Antibody variants against archaeal ribosomal protein eS6

The target is the archaeal small ribosomal subunit protein eS6.

Target sequence: MEIKLVISDPSSGKAHQFELKDEKARIFLGKKIGDTVDLTPIGFPGYKVKITGGSDKDGFPMRKDVQGTGRRRILLSSGPGYRPREKGIRKRKTVRGNTISEEIVQVNVKVIESGEKSLEELRGG

Starting antibody Fv, numbered sequentially along each chain: VH: QVQLQQSGPRLVRPSQTLSLTCAISGDSISNASVLWSWIRQSPSRGLEWLGRTLGYKPRYNDYAVSVKSRITVNPDTSRNQFTLQLNSVTPEDTALYYCARIEISIFSSPKEYWGQGTLVTVSS VL: QSALTQPASVSGSPGQSITISCTGTSSDVRGYLFVSWYQQHPDKAPKVLLYDVSNRPSGVSSRFSGSKSGNTASLTISGLQAEDQADYHCSSYDSNGKLVFGGGTKLTVL

Computed backbone of the complex, before any changes:
């Protein structure tokens, strides 16, 4: 299992990307959009993050309001998976459920507690 | 070169506070990449992780659910050591207590150093 | 109670291979993470044999190997020697970052 972990840091306004493999990536299995995860065991001491989204192996975006791990075709007005050209137009689009499975290749999180080392320092170490 | 030296009482009465100290040489308690940990061992429960600190800031502490209401792990930067305090002990807290240095890195192997162990008996 | 189950004891003769299992008690997708194995001789602190399932620290014999399938990790000791007689423990981190140990396995070398 491999994922691209995208960490948004509200305090700096920057995003940082890390590649996680195998056991490090599996910390996210079964977690949902909105869940808090302690990243200390995977090498981010003191970092707690909230899952904000992700995408599957074929690029379908996860949505918080879709339960489960599977793909669904749903009628969308806007948000992940659909940006209308005109207000009020809705289309059926394929999205991924809110729960992380082995088919997820990108996980987006935001920092809710920072550790002593910055994310830049952790990338260099 | 890293060494952990434990000290503290070997006998504690029920309802009192168990207090142990782990002195660090060859590293600093302020090393933010280290989980400064307490682990105990008994015949009935085997090895049991009690908790850890990432330094002297309480928001980095984490504890086992089974002892969470009774445990505090305190770093001491002036003496380069950390302590375990376990309140309201019972005979079930009788165990061999270890401190441990568990290094975390997202790119390298963990380095672990354990103290020599302190057998603590809780009895009247 | 341990969330990781190990056999209480295992035995083998010098030169044989033996395997010690470590099984997670939950079947949910959270599983257990970063399996490590420890060797503990009498009156000594545990010593790391393997980390992250199969990786050996410097100075650990290649006779020790590890694998994981589903919720079960395995420690294999090949070419069993008398000094391998010890207690063996597995550990894992849960999804909340807490460290969990198995109940331990006593290895007897006959």
């Amino acid at each position: 299992m491999e994922i691209k972990l995208v960490i948004s840091d509200p305090s700096s306004g920057k995003a940082h990307q890390f590649e996680l493999k195998d056991e490090k990536a599996r910390i996210f299995l079964g977690k949902k959009i909105g869940d808090t995860v302690d990243l200390t065991p995977i090498g981010f001491p003191g970092y707690k993050v909230k899952i904000t989204g992700g995408s599957d192996k074929d690029g379908f975006p996860m949505r918080k309001d879709v339960q489960g791990t599977g793909r669904r075709r749903i009628l969308l007005s806007s948000g992940p998976g659909y940006r209308p050209r005109e207000k009020g137009i809705r289309k059926r689009k394929t999205v991924r459920g809110n729960t992380i499975s082995e088919e997820i290749v990108q996980v987006n999180v935001k920092v809710i507690e920072s550790g002593e080392k910055s994310l830049e320092e952790l990338r260099g170490g | 070169q890293v060494q952990l030296q434990q000290s503290g009482p070997r006998l504690v009465r029920p309802s009192q506070t168990l207090s142990l100290t782990c002195a660090i040489s060859g590293d600093s308690i302020s090393n933010a990449s280290v989980l400064w940990s307490w682990i105990r061992q008994s015949p009935s429960r085997g090895l049991e992780w009690l908790g850890r600190t990432l330094g002297y800031k309480p928001r980095y502490n984490d504890y086992a659910v089974s002892v969470k209401s009774r445990i505090t792990v305190n770093p001491d930067t002036s003496r380069n050591q950390f302590t375990l305090q376990l309140n309201s002990v019972t005979p079930e807290d009788t165990a061999l207590y270890y401190c441990a240095r568990i290094e975390i890195s997202i790119f390298s192997s963990p380095k672990e150093y354990w103290g020599q162990g302190t057998l603590v008996t809780v009895s009247s | 109670q341990s969330a990781l189950t190990q056999p209480a004891s295992v035995s083998g003769s010098p030169g044989q291979s033996i395997t010690i299992s470590c099984t997670g008690t939950s079947s949910d997708v959270r599983g257990y993470l970063f399996v490590s194995w420890y060797q503990q001789h009498p009156d000594k602190a545990p010593k790391v044999l393997l980390y992250d399932v199969s990786n050996r620290p410097s100075g650990v014999s290649s006779r020790f190997s590890g694998s994981k399938s589903g919720n079960t990790a395995s420690l294999t000791i090949s070419g069993l020697q008398a000094e391998d007689q010890a207690d063996y423990h597995c550990s894992s981190y849960d999804s909340n970052g807490k460290l969990v140990f198995g109940g331990g396995t006593k290895l007897t070398v006959l």

Every structure and binding outcome here comes from computation, not from measurement.

The first variant combines heavy S33→Y with heavy Y60→N and is predicted to boost binding. In CDR-H1, the tyrosine trades serine's hydrogen bond to target K117 for packing against K117 and L122. In CDR-H2, the asparagine hydrogen-bonds to target E116, giving up the ring's contacts with G46, G115 and E116 and its bond to the S114 backbone. Neither change can be credited alone, and both enter the baseline, the best design so far.

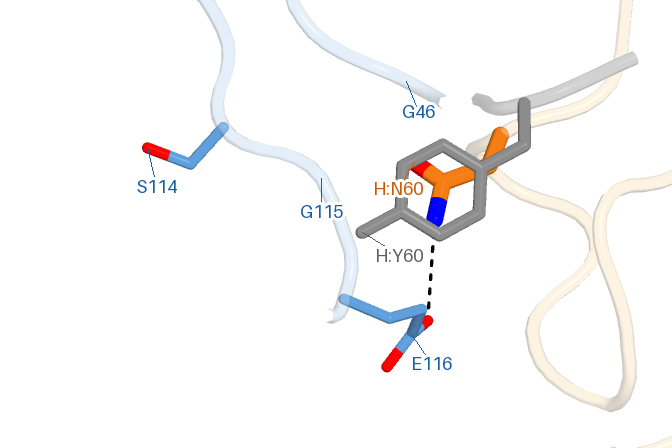
Heavy Y60→N is shown with the old side chain gray, the new one orange, and target G46, S114, G115 and E116 blue. Dashes in these pictures mark polar contacts in a single prediction; the text goes by what most predictions agree on, which may be fewer bonds.

Light G97→A, in CDR-L3, is predicted to boost binding. Glycine only grazes target D38 and P41, whereas alanine rests against both, suggesting that its methyl group fills a small gap. Light R30 also gains contact with target L29. The alanine is kept.

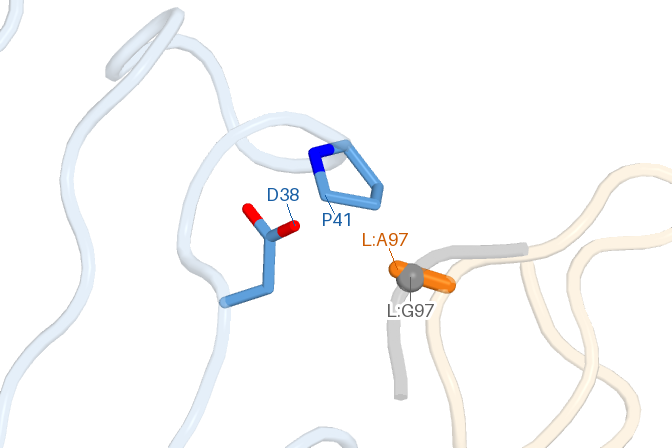
Light G97→A is shown beside target D38 and P41.

Together, heavy L35→F and heavy L54→I are predicted to diminish binding sharply. The leucines, in CDR-H1 and CDR-H2, lie against target T40 and P45 respectively. The variant cannot be placed reliably on the target, so there are no new contacts to interpret. Extra bulk or altered branching may fit poorly here. Both leucines stay.

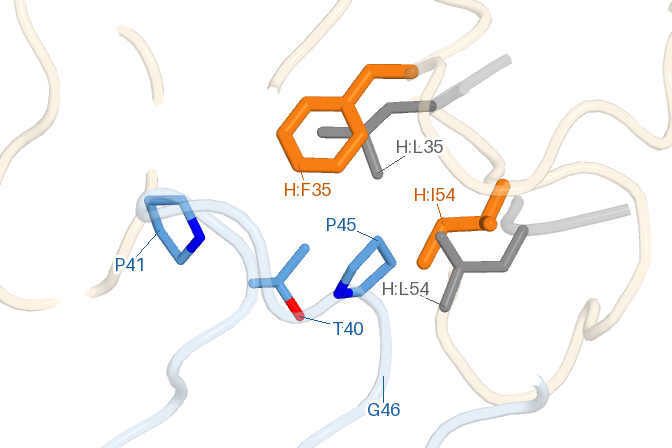
Heavy L35→F and L54→I are shown with target T40, P41, P45 and G46.

Pairing heavy N60→Y with light F34→L boosts predicted binding. The asparagine only skims the target in the current baseline, while tyrosine covers target G46 and G115 and hydrogen-bonds to the S114 backbone. Heavy K57 gains a salt bridge to target E116. In CDR-L1, leucine keeps the backbone hydrogen bond to target E23 and the contacts with E23 and P41, but loses the ring's reach to K24 and I42. Both changes carry forward.

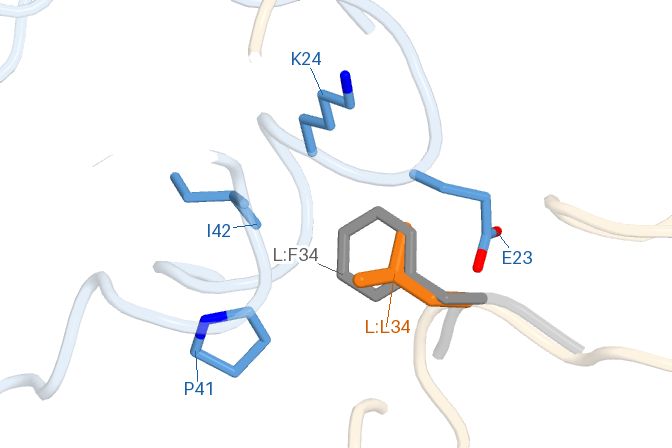
Light F34→L is shown among target E23, K24, P41 and I42.

Light R30→Q with light L34→W is predicted to diminish binding greatly. The CDR-L1 arginine lies along target L29 and G30, where the shorter glutamine finds no lasting hold. Tryptophan reaches target K24 and I42, but the backbone bond to E23 disappears, and heavy I104 loses target G43. The large ring may displace its neighbours, though the missing arginine could also matter. The baseline stands.

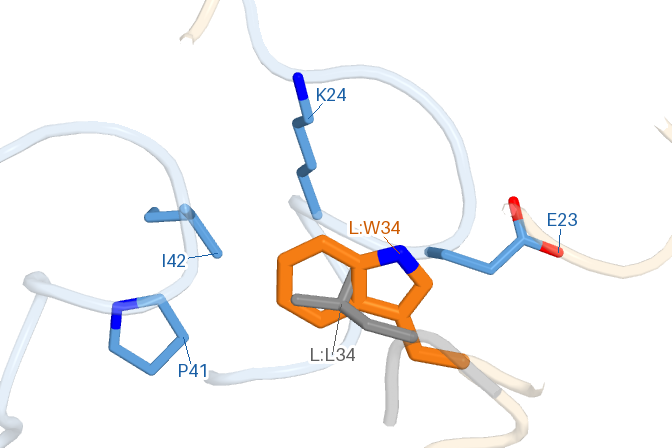
Light L34→W is shown with target E23, K24, P41 and I42.

Heavy R59→D, in CDR-H2, leaves predicted binding about the same. Arginine merely brushes target S114, and aspartate makes no stable contact, which may explain why reversing the charge is tolerated. Heavy Y60 switches its hydrogen bond from target S114 to D38, and heavy K57 loses its salt bridge. The change is not kept.

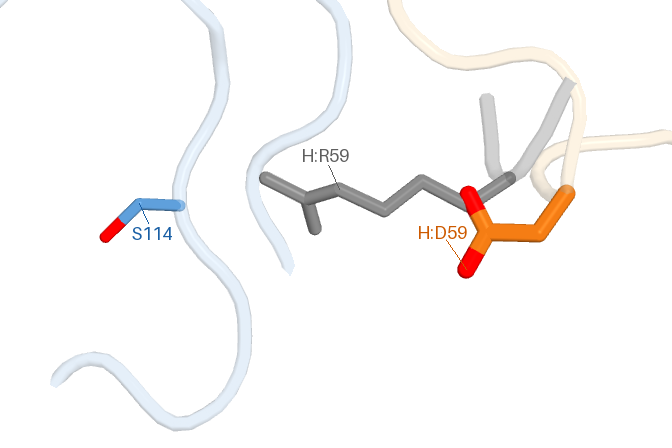
Heavy R59→D is shown near target S114.

The combination of heavy R52→K and heavy R59→L is predicted to diminish binding. These CDR-H2 arginines touch the target only lightly, the first at D38 and T40 and the second at S114, and neither replacement holds a contact. Heavy Y60 shifts its bond from target S114 to D38 and meets T40, while heavy I104 loses target G43. The cost may therefore be indirect. Both arginines remain.

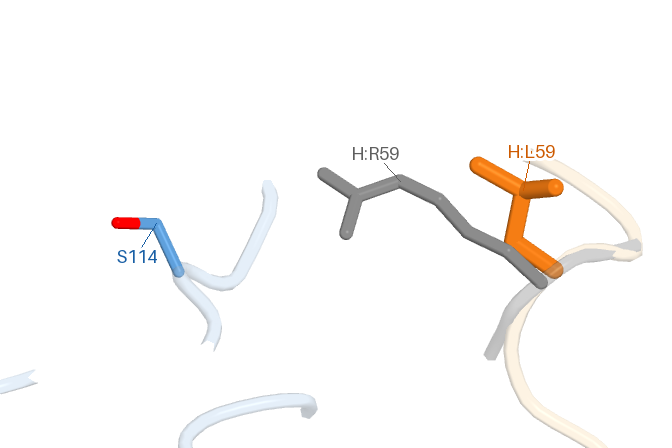
Heavy R59→L is shown near target S114.

On its own, light L34→V diminishes predicted binding. Valine still touches target E23 but loses the backbone hydrogen bond to it and the contact with P41. Shorter and branched closer to the backbone, it probably cannot span this site as leucine does. Leucine stays.

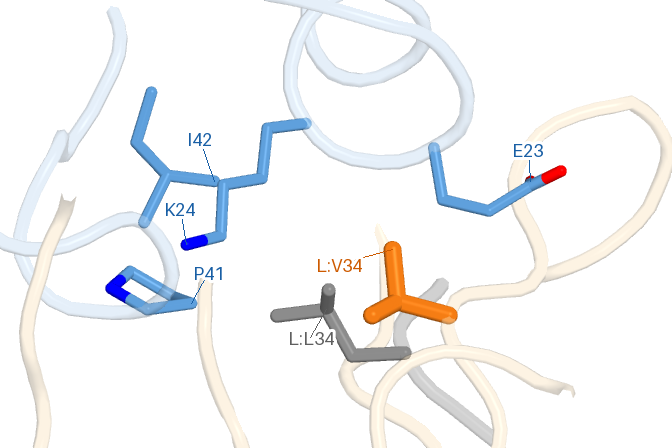
Light L34→V is shown with target E23, K24, P41 and I42.

With light Y93→F, in CDR-L3, predicted binding is essentially unchanged. Either ring sits against target P41, a common way for aromatic residues to meet proline, so the hydroxyl appears dispensable. The baseline keeps tyrosine.

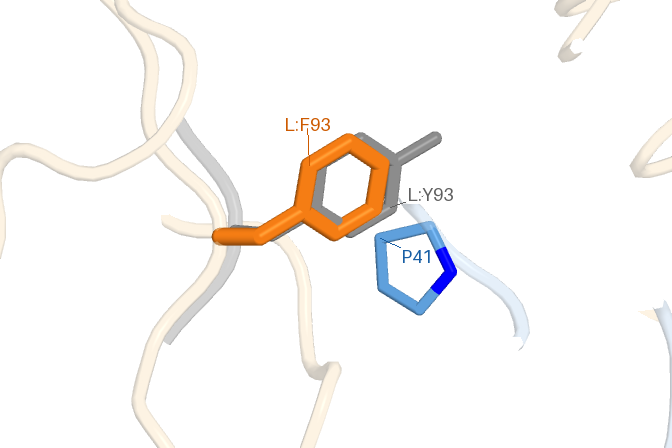
Light Y93→F is shown beside target P41.

Heavy A32→M plus heavy Y60→V is predicted to diminish binding. In CDR-H1, methionine adds target E116 to alanine's contact with K117. Valine retains target G46 but loses G115 and, lacking a hydroxyl, the bond to S114. Heavy I104 also loses target G43. The losses may outweigh the added contact, but the two changes cannot be separated, and neither is kept.

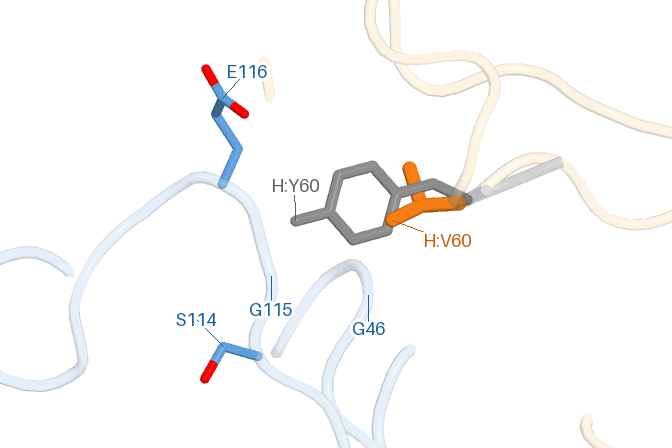
Heavy Y60→V is shown with target G46, S114, G115 and E116.

Heavy I104→V, in CDR-H3, is predicted to boost binding. Isoleucine meets target T40, G43 and P45, whereas valine settles against P41 and G43. A branched side chain one carbon smaller may sit more comfortably on this proline- and glycine-rich loop. Valine joins the baseline.

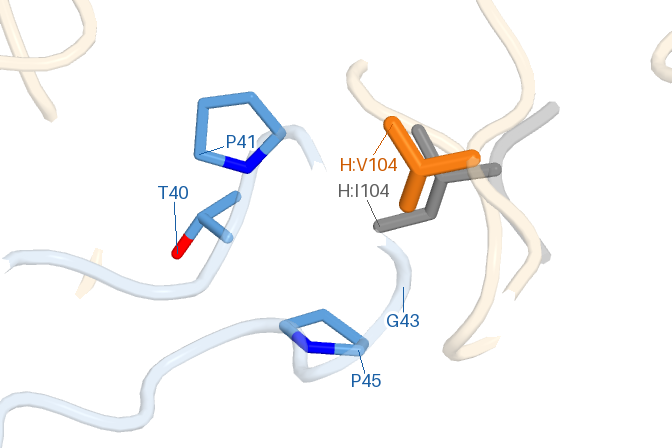
Heavy I104→V is shown with target T40, P41, G43 and P45.

Combining heavy S105→W with light A97→Y makes little difference to predicted binding. In CDR-H3, tryptophan replaces serine's backbone bond to target K24 with a bond to the L122 backbone and contact with G125. Tyrosine leaves target P41, spreads over I27, V37 and D38, and hydrogen-bonds to K31 and the T36 backbone. Meanwhile, heavy V104 loses target P41 and heavy I106 loses target G43. Gains at the edges seem to be offset at the centre, and the baseline stands.

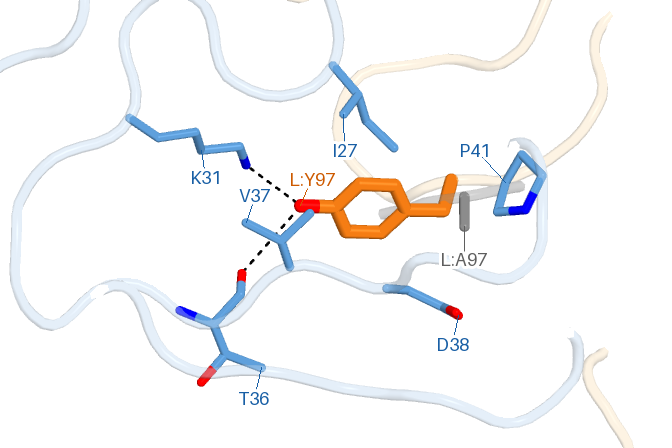
Light A97→Y is shown with target I27, K31, T36, V37, D38 and P41.

Heavy Y60→S together with light L34→F is predicted to diminish binding. The small serine loses tyrosine's hold on target G46, S114 and G115. Phenylalanine keeps leucine's contacts and adds target K24 and I42, yet heavy V104 and I106 again lose target P41 and G43 respectively. Either change could be responsible, and both are dropped.

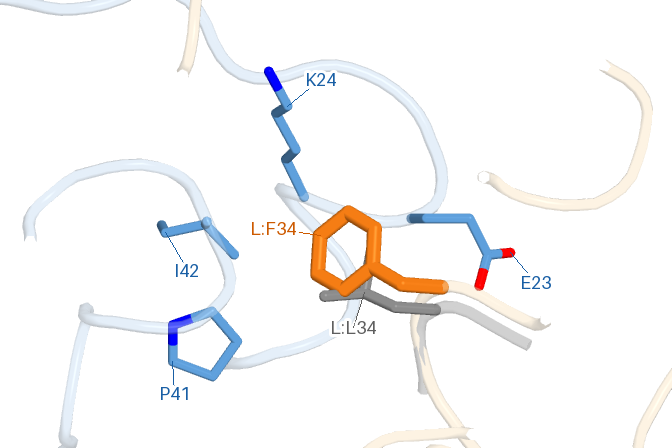
Light L34→F is shown among target E23, K24, P41 and I42.

Heavy I106→L, in CDR-H3, is predicted to be roughly neutral for binding. Both isomers nestle against target F18 and F44, and leucine exchanges contact with G43 for a backbone hydrogen bond to K24. This aromatic patch apparently accepts either hydrophobic shape. Isoleucine is retained.

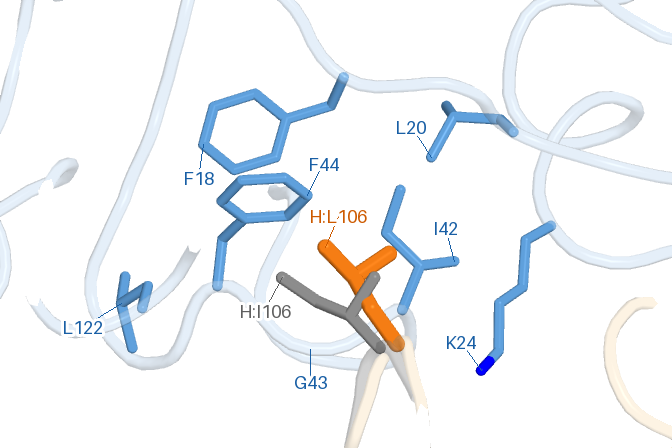
Heavy I106→L is shown with target residues including F18, K24, G43 and F44.

Made alone, heavy Y60→N leaves predicted binding about level. Asparagine holds no steady contact, so the packing against target G46 and G115 and the bond to S114 vanish at no clear cost. The contacts do not explain this, and it cautions against assigning the earlier paired outcomes to the tyrosine. The baseline keeps heavy Y60.

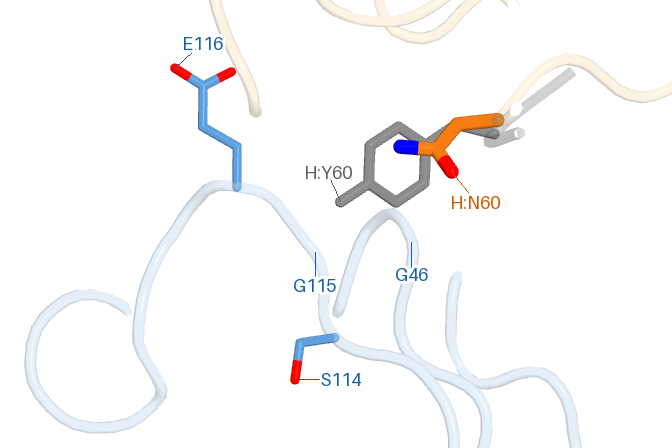
Heavy Y60→N is shown with target G46, S114, G115 and E116.

Heavy Y33→S with light Y32→F is predicted to boost binding. Serine gives up contact with target L122 and regains its hydrogen bond to K117. In CDR-L1, phenylalanine just reaches target E23, where tyrosine has no lasting contact. Heavy I106 now meets target L122, perhaps because the heavy-chain ring has made room, and light L34 meets target K24. The two changes carry forward together, their separate effects unknown.

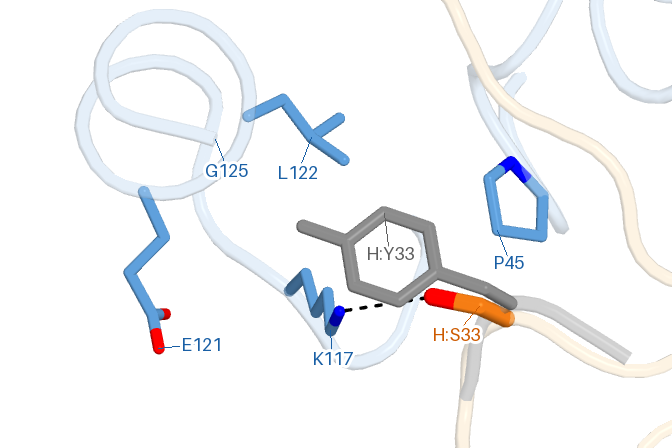
Heavy Y33→S is shown with target P45, K117, E121, L122 and G125.

Light R30→Q paired with light L34→H diminishes predicted binding. Glutamine loses arginine's contacts with target G30 and K31. Histidine keeps the backbone bond to target E23 but no longer packs against it, adding contact with I42 and a bond to the P41 backbone. Heavy I106 loses its backbone bond to target K24, and light V29 loses target L29. A loosened CDR-L1 is a plausible cause, and neither change is kept.

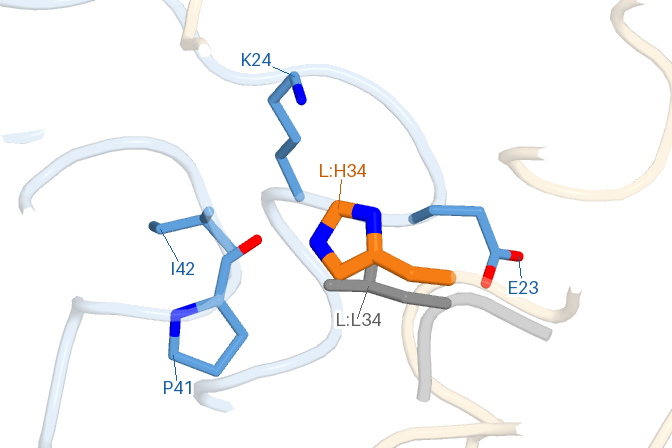
Light L34→H is shown with target E23, K24, P41 and I42.

The best design overall differs from the start by heavy I104→V and light Y32→F, F34→L and G97→A. It is predicted to bind far better than the start, with a confidently modelled interface.

Final sequence: VH: QVQLQQSGPRLVRPSQTLSLTCAISGDSISNASVLWSWIRQSPSRGLEWLGRTLGYKPRYNDYAVSVKSRITVNPDTSRNQFTLQLNSVTPEDTALYYCARIEVSIFSSPKEYWGQGTLVTVSS VL: QSALTQPASVSGSPGQSITISCTGTSSDVRGFLLVSWYQQHPDKAPKVLLYDVSNRPSGVSSRFSGSKSGNTASLTISGLQAEDQADYHCSSYDSNAKLVFGGGTKLTVL

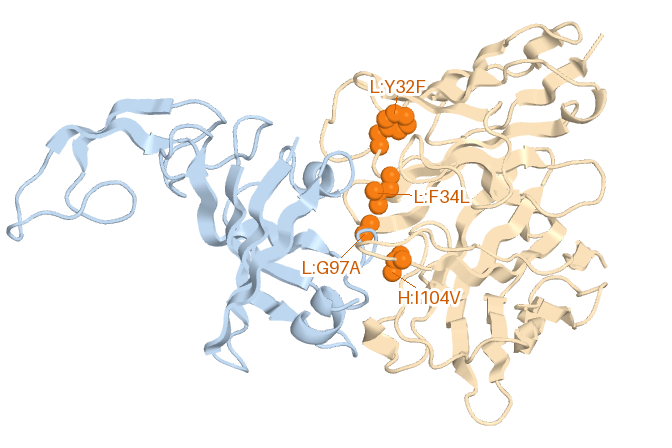
The whole final complex is shown with the target pale blue, the binder pale orange, and the side chains that differ from the start as orange spheres.

Against this target, the predictions favor closely fitted hydrophobic side chains around the loop from T40 to P45. Single changes give the firmest evidence: valine over isoleucine at heavy 104, alanine over glycine at light 97, and leucine over valine at light 34. Heavy 106 can be isoleucine or leucine against target F18 and F44, and light 93 can be tyrosine or phenylalanine against target P41. Heavy L35 and L54 complete this core.

Around it, the modelled interface pairs heavy S33 with target K117, heavy R52 with target D38, and light K68 with target E23. Light R30 lies along target G30 and K31. Light L33 covers target R26 and I27, and heavy F107 covers target R123 and G125, though neither is varied here. Heavy 59 tolerates aspartate, and heavy 60 tolerates asparagine.

The predictions disfavor valine at light 34 and, on the weaker evidence of paired changes, rings at that position, glutamine at light 30, serine or valine at heavy 60, and the joint replacements tried at heavy 35 and 54 or heavy 52 and 59. Larger side chains that touch more of the target bring no predicted benefit in the variants where contacts with target P41 or G43 are lost.